User: The target is an archaeal DUF371 domain-containing protein.

Target sequence: MEYSFEATGHKNVLSKHKSTFEITTDDTLTLKGDCIIGLNSNVTLNDFPEELRQKIQSDDTKIELLLETPNASDRIIGYGSSELTLDHPSDMVCRKSTFTCSRTLMINADKAAIDLDNDLIKDLSNSTKLKVTIKVDD

Starting minibinder: GSLEELLDILREDPNAILENPEVAAKLIREFGRDKEEVLDSLDKLGIDDEVLQIVKKNPDRIIEAYERVMQ

The predicted pose of the binder on its target:
Amino acid sequence: MEYSFEATGHKNVLSKHKSTFEITTDDTLTLKGDCIIGLNSNVTLNDFPEELRQKIQSDDTKIELLLETPNASDRIIGYGSSELTLDHPSDMVCRKSTFTCSRTLMINADKAAIDLDNDLIKDLSNSTKLKVTIKVDD
Amino acid sequence: GSLEELLDILREDPNAILENPEVAAKLIREFGRDKEEVLDSLDKLGIDDEVLQIVKKNPDRIIEAYERVMQ
């Protein structure tokens, strides 16, 4: 099963956070937000198709996240959890840890903001379009 | 409101939990009133996931969690 949505980079994208990265519907980013890599998302966690939401809300579901900009891409592997509510109104957070809250999209991710491809972050810091694809096995 | 006032204090001085027992007590009380709101708020402040995980599992350990991260 695949689901794609879009966001936009921002001149203040640093991508230096050691444990998470975030995509949000918000349209502002200061240099303090070092986990945020995508803004102006056209979806929230609530907008994900029900079948996808159910798979993400199950323990041990493997999630593949593909991030694409015009000149680069990166792939992140993480996992779902039955604790995920997928109901935050603006934020989607991927975490290396097992922490769950309303903002959490996936846990046990193999990459955080600081680990993302440098060319991808270079594109995002020039406010390019970001395409996000979520893949979960059927 | 009391939660927003506490978050303003922590935003200015994260060490306030360790230095002022009334601040720690307020945070523990707010956690008891709305666990999800407190966790979301702390996460947005940039509080480390390790602290958040400890607090989520045992809210009485808020002081202990901050000590672990601040050490």

Advisor: Every structure and outcome here is a computed prediction, not a laboratory measurement.

User: Will Lys44Ser, Leu52Pro and Lys56Ala let the binder engage the target more strongly?

Advisor: No, far less strongly, with no reliable binding position predicted. In the starting binder, Lys44 lies against target Arg103, while Leu52 and Lys56 rest on target Phe99. Lys56 also bonds to target Glu83 and Thr100. Shorter side chains probably forfeit those contacts, and proline may disrupt the fourth helix.

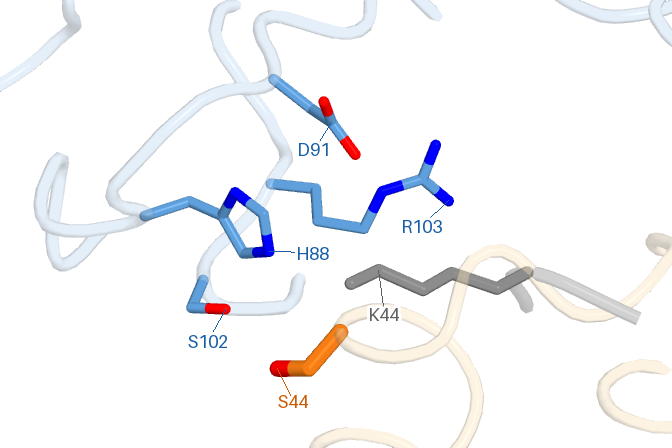
Lys44Ser overlaid on the earlier pose near target Asp91 and Arg103, with the old side chain gray, the new orange and target residues blue. Dashes in these pictures mark polar contacts in a single prediction; some don't hold up in repeat predictions, and the text doesn't count them.

User: So if I introduce Lys44Glu, Leu52Gln and Gln53Arg, does binding go down?

Advisor: Yes, predicted binding drops steeply, leaving the pose uncertain. Binder Gln53 normally touches target Phe99 and hydrogen-bonds to target Thr98. Polar or charged replacements may suit that aromatic ring poorly, though the charge reversal at binder position 44 could also matter.

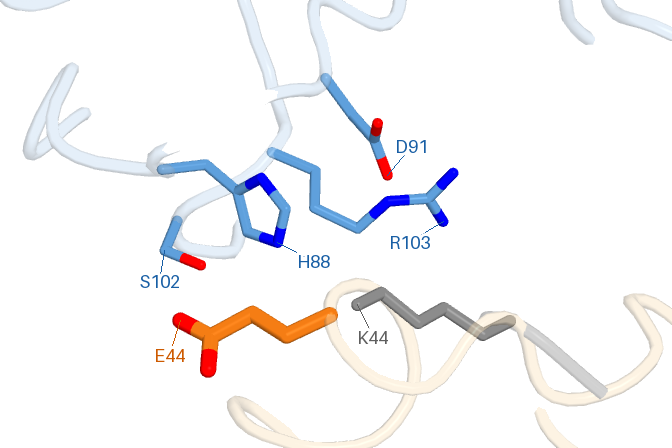
Lys44Glu overlaid on the earlier pose near target Asp91 and Arg103.

User: Is the candidate with Glu36Ala, Leu39Met and Lys44Arg worth pursuing for binding?

Advisor: Not for binding, which is predicted to be about unchanged. The binder shifts, and its Arg44 forms salt bridges with target Glu22, Asp26 and Asp91 but sits near the positive Arg103. Ala36 removes a like-charge approach to target Asp87, while Met39 only grazes target Phe99, which leucine pressed against. Gains and losses may cancel.

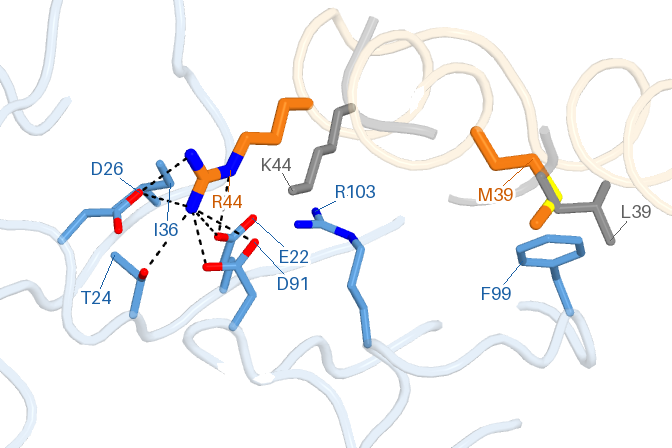
Lys44Arg and Leu39Met with target Glu22, Asp26, Asp91, Phe99 and Arg103.

User: Predict the outcome of Ser41Ala on complex formation with the target.

Advisor: It is predicted to leave complex formation essentially unaffected. Neither side chain makes lasting contact with the target from this spot in the binder's third helix. The starting design remains the current lead.

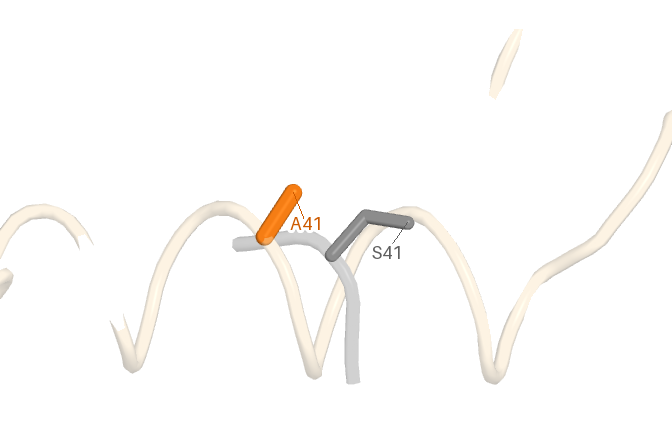
Ser41Ala, with no target residue close enough to draw.

User: Does the Gln53Ile candidate show enhanced affinity over the current lead?

Advisor: Yes, predicted affinity is greatly enhanced, and this becomes the current lead. Binder position 53 gives up its hydrogen bond to target Thr98 but stays against target Phe99. A nonpolar side chain of this shape probably covers the ring well enough to outweigh the lost bond.

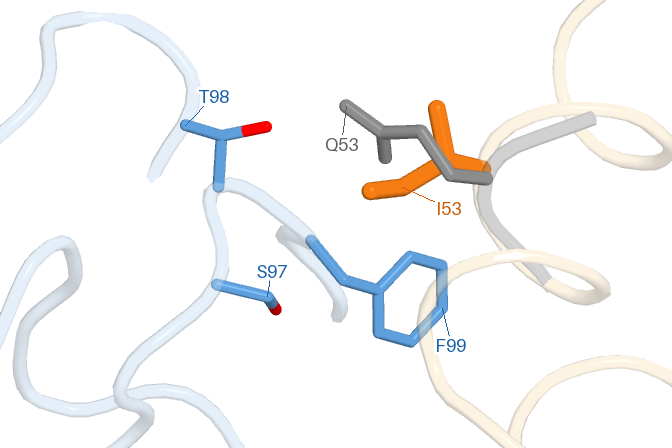
Gln53Ile with target Ser97, Thr98 and Phe99.

User: Is complex formation favoured or disfavoured by Asp43Val, Ile53Phe and Lys56Glu?

Advisor: Strongly disfavoured in the prediction, with no dependable pose. Valine cannot replace binder Asp43's salt bridges to target Arg95 and Arg103, and Glu56 would face target Glu83 with a like charge. Phenylalanine might also crowd target Phe99, but the effects cannot be separated.

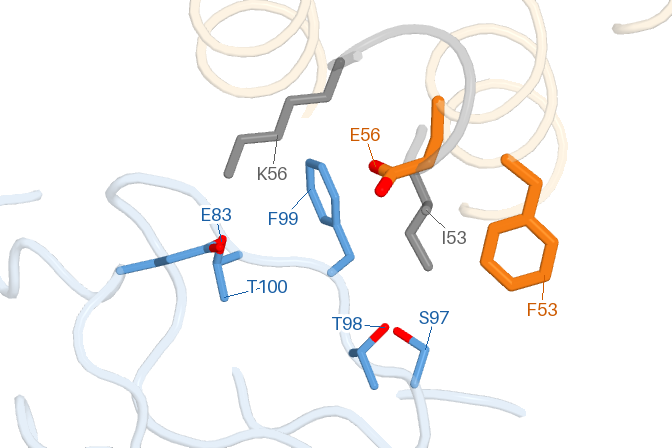
Lys56Glu and Ile53Phe overlaid on the earlier pose near target Glu83 and Phe99.

User: Will Asp48Asn let the binder engage the target more strongly?

Advisor: No, it is expected to engage far less strongly. In the current lead, Asp48 sits in a loop and forms a salt bridge with target Lys18. Asparagine is similar in size but neutral, and merely brushes target Ser19, suggesting that the negative charge matters.

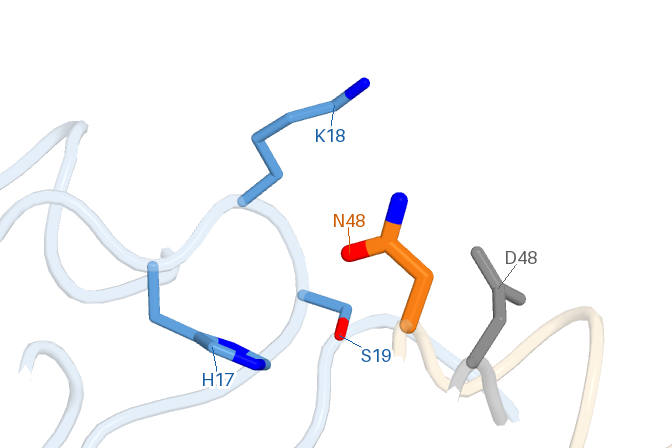
Asp48Asn with target His17, Lys18 and Ser19.

User: If I introduce Asp40Met, Asp43Asn and Asp49Ser, does binding go down?

Advisor: Yes, computed binding falls sharply, and the binder's placement becomes unclear. Its Asp40 hydrogen-bonded to target Ser102, Asp43 paired with target Arg95 and Arg103, and Asp49 bonded to target Arg95 and Ser97. Removing three acids probably leaves this positive patch poorly matched.

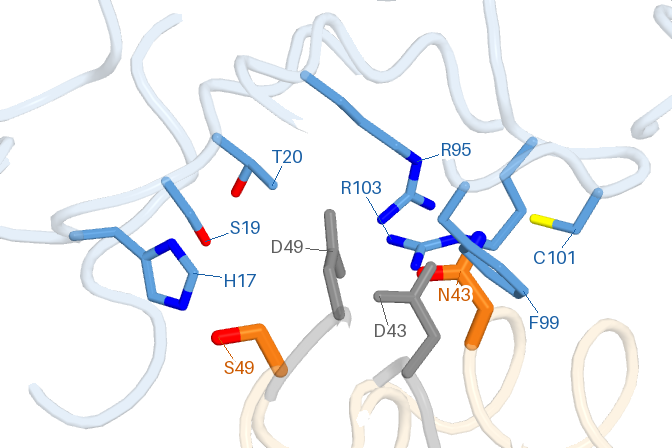
Asp49Ser and Asp43Asn overlaid on the earlier pose near target Arg95 and Arg103.

User: Is Asp43Ser alone worth pursuing?

Advisor: No, it is predicted to bind far worse, without a trustworthy pose. Short, neutral serine cannot bridge target Arg95 and Arg103. Losing binder Asp43 is thus enough by itself, and could account for both earlier setbacks that replaced it.

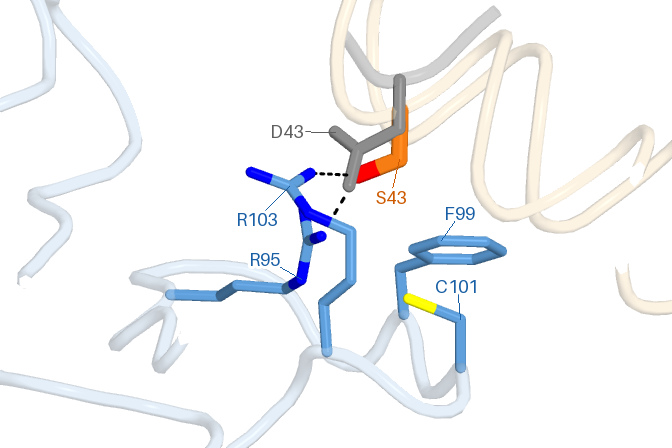
Asp43Ser with target Arg95, Phe99 and Arg103.

User: Predict the outcome of Ile53Val on complex formation.

Advisor: Complex formation is predicted to be disfavoured. Valine still meets target Phe99, but with one carbon fewer it probably covers less of the ring. Binder Asp49 also loses touch with that ring, and binder Asp40 loses its bond to target Ser102.

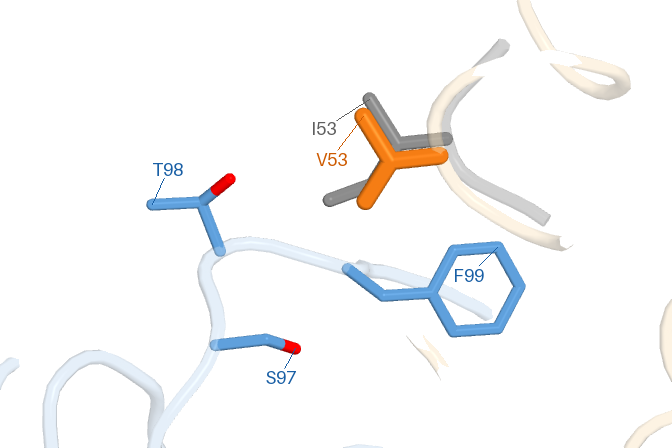
Ile53Val with target Ser97, Thr98 and Phe99.

User: Does the candidate with Glu36Lys, Asp40Met and Asp48Glu show enhanced affinity over the current lead?

Advisor: Yes, modelled affinity is enhanced, making it the current lead. Binder Glu48 trades the salt bridge to target Lys18 for close contact with His17 and Lys18 and hydrogen bonds along the target's His17 to Ser19 loop. The backbones of binder Gly46 and Asp49 also bond to that loop, and binder Glu4 pairs with target Lys32.

Met40 stays against target Arg103 without the Ser102 bond, and Lys36 makes no lasting contact. Binder Lys56 loses its bonds to target Glu83 and Thr100. Glutamate's longer reach is a plausible explanation, but no mutation is isolated.

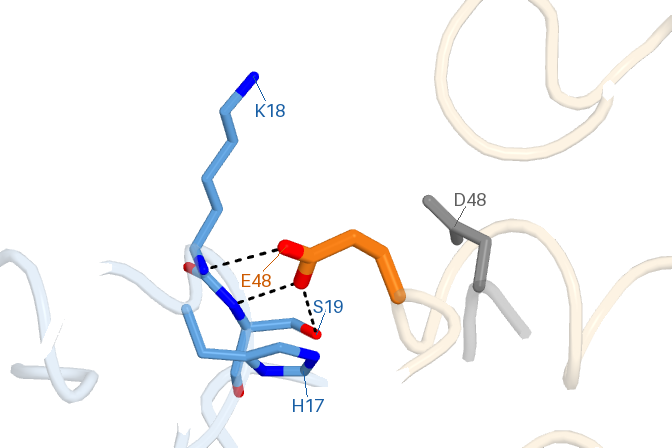
Asp48Glu with target His17, Lys18 and Ser19.

User: Is complex formation favoured or disfavoured by Leu39Met?

Advisor: It is predicted to be heavily disfavoured, with no settled pose. Binder Leu39 rests on target Phe99, and flexible, unbranched methionine may fit less snugly. It also made poor contact in the earlier candidate, where Glu36Ala, Lys44Arg or the shifted pose may have compensated.

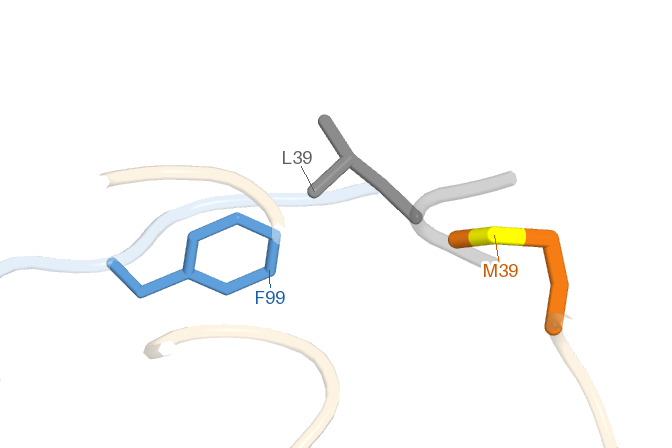
Leu39Met overlaid on the earlier pose beside target Phe99.

User: Will Lys44Thr let the binder engage the target more strongly?

Advisor: No, far less strongly by prediction, and the arrangement becomes uncertain. In the current lead, Lys44 lies along target Arg103 and forms a salt bridge with target Asp91. Threonine probably lacks the reach for either, and its branching is less comfortable in a helix.

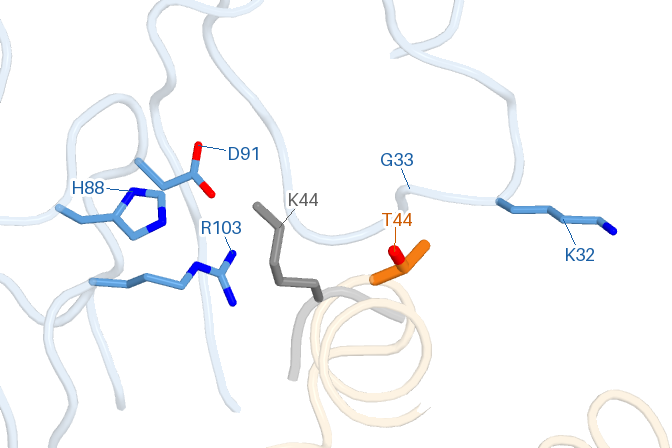
Lys44Thr overlaid on the earlier pose near target Asp91 and Arg103.

User: So if I introduce Glu48Tyr, Leu52Phe and Lys56Val, does binding go down?

Advisor: Yes, it is expected to drop greatly, with no convincing pose. Tyrosine is unlikely to reproduce binder Glu48's hydrogen bonds to the target loop. The other mutations reshape two contacts with target Phe99, so any of the three could contribute.

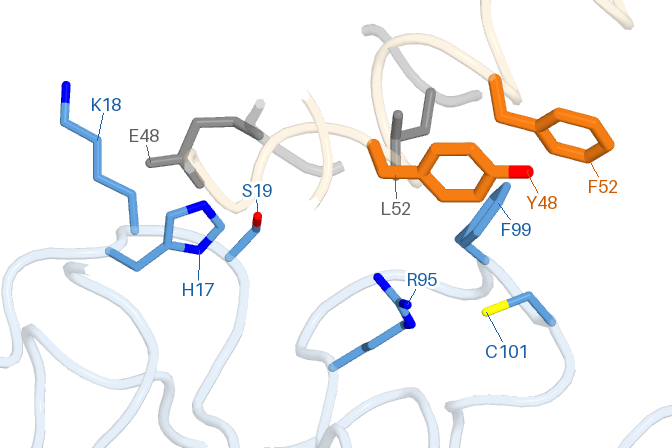
Glu48Tyr and Leu52Phe overlaid on the earlier pose near target His17, Lys18, Ser19 and Phe99.

User: Is the candidate with Asp43Ala, Glu48Gln and Leu52Arg worth pursuing for binding?

Advisor: No, predicted binding is far worse, and the binder cannot be placed reliably. It loses the acids facing target Arg95, Arg103 and Lys18, and gains a positive charge beside target Phe99. Removing binder Asp43 may suffice, so this says little about the other two.

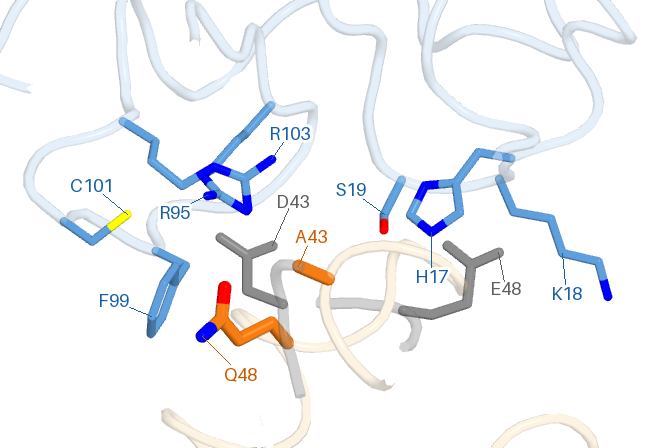
Glu48Gln and Asp43Ala overlaid on the earlier pose near target Lys18, Arg95 and Arg103.

User: Predict the outcome of Ser2Pro, Lys56Gln and Pro59Trp on complex formation.

Advisor: Complex formation is predicted to be favoured, and this candidate becomes the current lead. Binder Gln56 touches target Phe99 as lysine did, while positions 2 and 59 make no lasting target contact before or after. Binder Lys44 even loses its salt bridge to target Asp91. The contacts do not explain the gain.

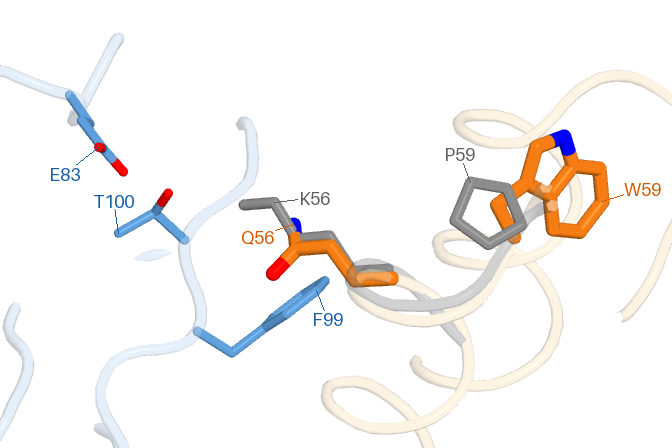
Lys56Gln and Pro59Trp with target Glu83, Phe99 and Thr100.

User: Does the candidate with Met40Ile, Asp49Glu and Leu52Asn show enhanced affinity over the current lead?

Advisor: No, computed affinity is greatly diminished. Binder Ile40 only skims target Arg103, and polar Asn52 replaces leucine against target Phe99. Binder Glu49 keeps the bonds to target Arg95 and Ser97 but loses its backbone bond to Ser19. Binder Gly46 and Glu48 also let go of target His17. New salt bridges to target Asp87 and Asp91 apparently cannot make up for the looser grip.

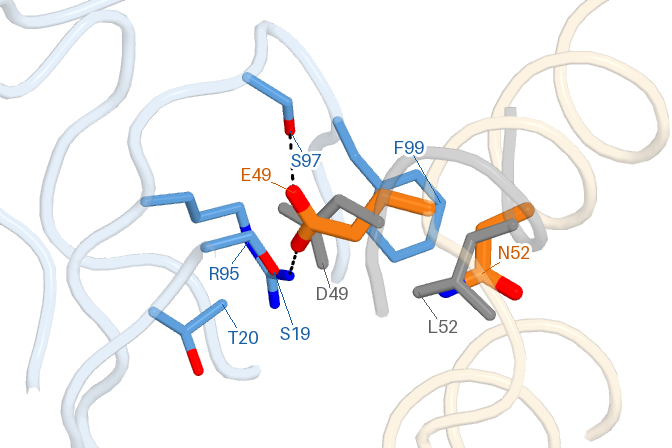
Asp49Glu and Leu52Asn with target Ser19, Arg95, Ser97 and Phe99.

User: Which design is best overall?

Advisor: The one carrying Ser2Pro, Glu36Lys, Asp40Met, Asp48Glu, Gln53Ile, Lys56Gln and Pro59Trp. It is predicted to bind far better than the start, with a confidently modelled interface.

Final sequence: GPLEELLDILREDPNAILENPEVAAKLIREFGRDKKEVLMSLDKLGIEDEVLIIVQKNWDRIIEAYERVMQ

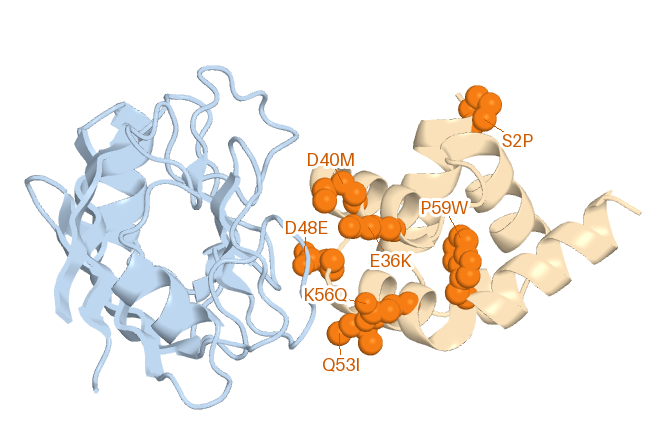
The final complex, with the target pale blue, the binder pale orange and side chains that differ from the start as orange spheres.

User: What does this target want from a binder?

Advisor: The predictions favour a close, largely nonpolar fit around target Phe99, supplied by binder Leu39, Leu52 and Ile53, with Gln56 alongside. Shape seems to matter, since isoleucine beats both valine and glutamine at 53, and methionine alone is a poor substitute at 39. Every candidate replacing Leu52 fares much worse, though always with other mutations.

They also favour acids facing the target's positive residues. Binder Asp43 bridges target Arg95 and Arg103, Asp49 engages target Arg95 and Ser97, and Glu48, helped by the Gly46 backbone, holds the target's His17 to Ser19 loop. The long side chains of binder Met40 and Lys44 lie against target Arg103.

The clearest things to avoid are removing the negative charge at binder position 43 or 48, shortening Lys44 to threonine, and loosening the fit around target Phe99. Extra salt bridges elsewhere do not guarantee better predicted binding.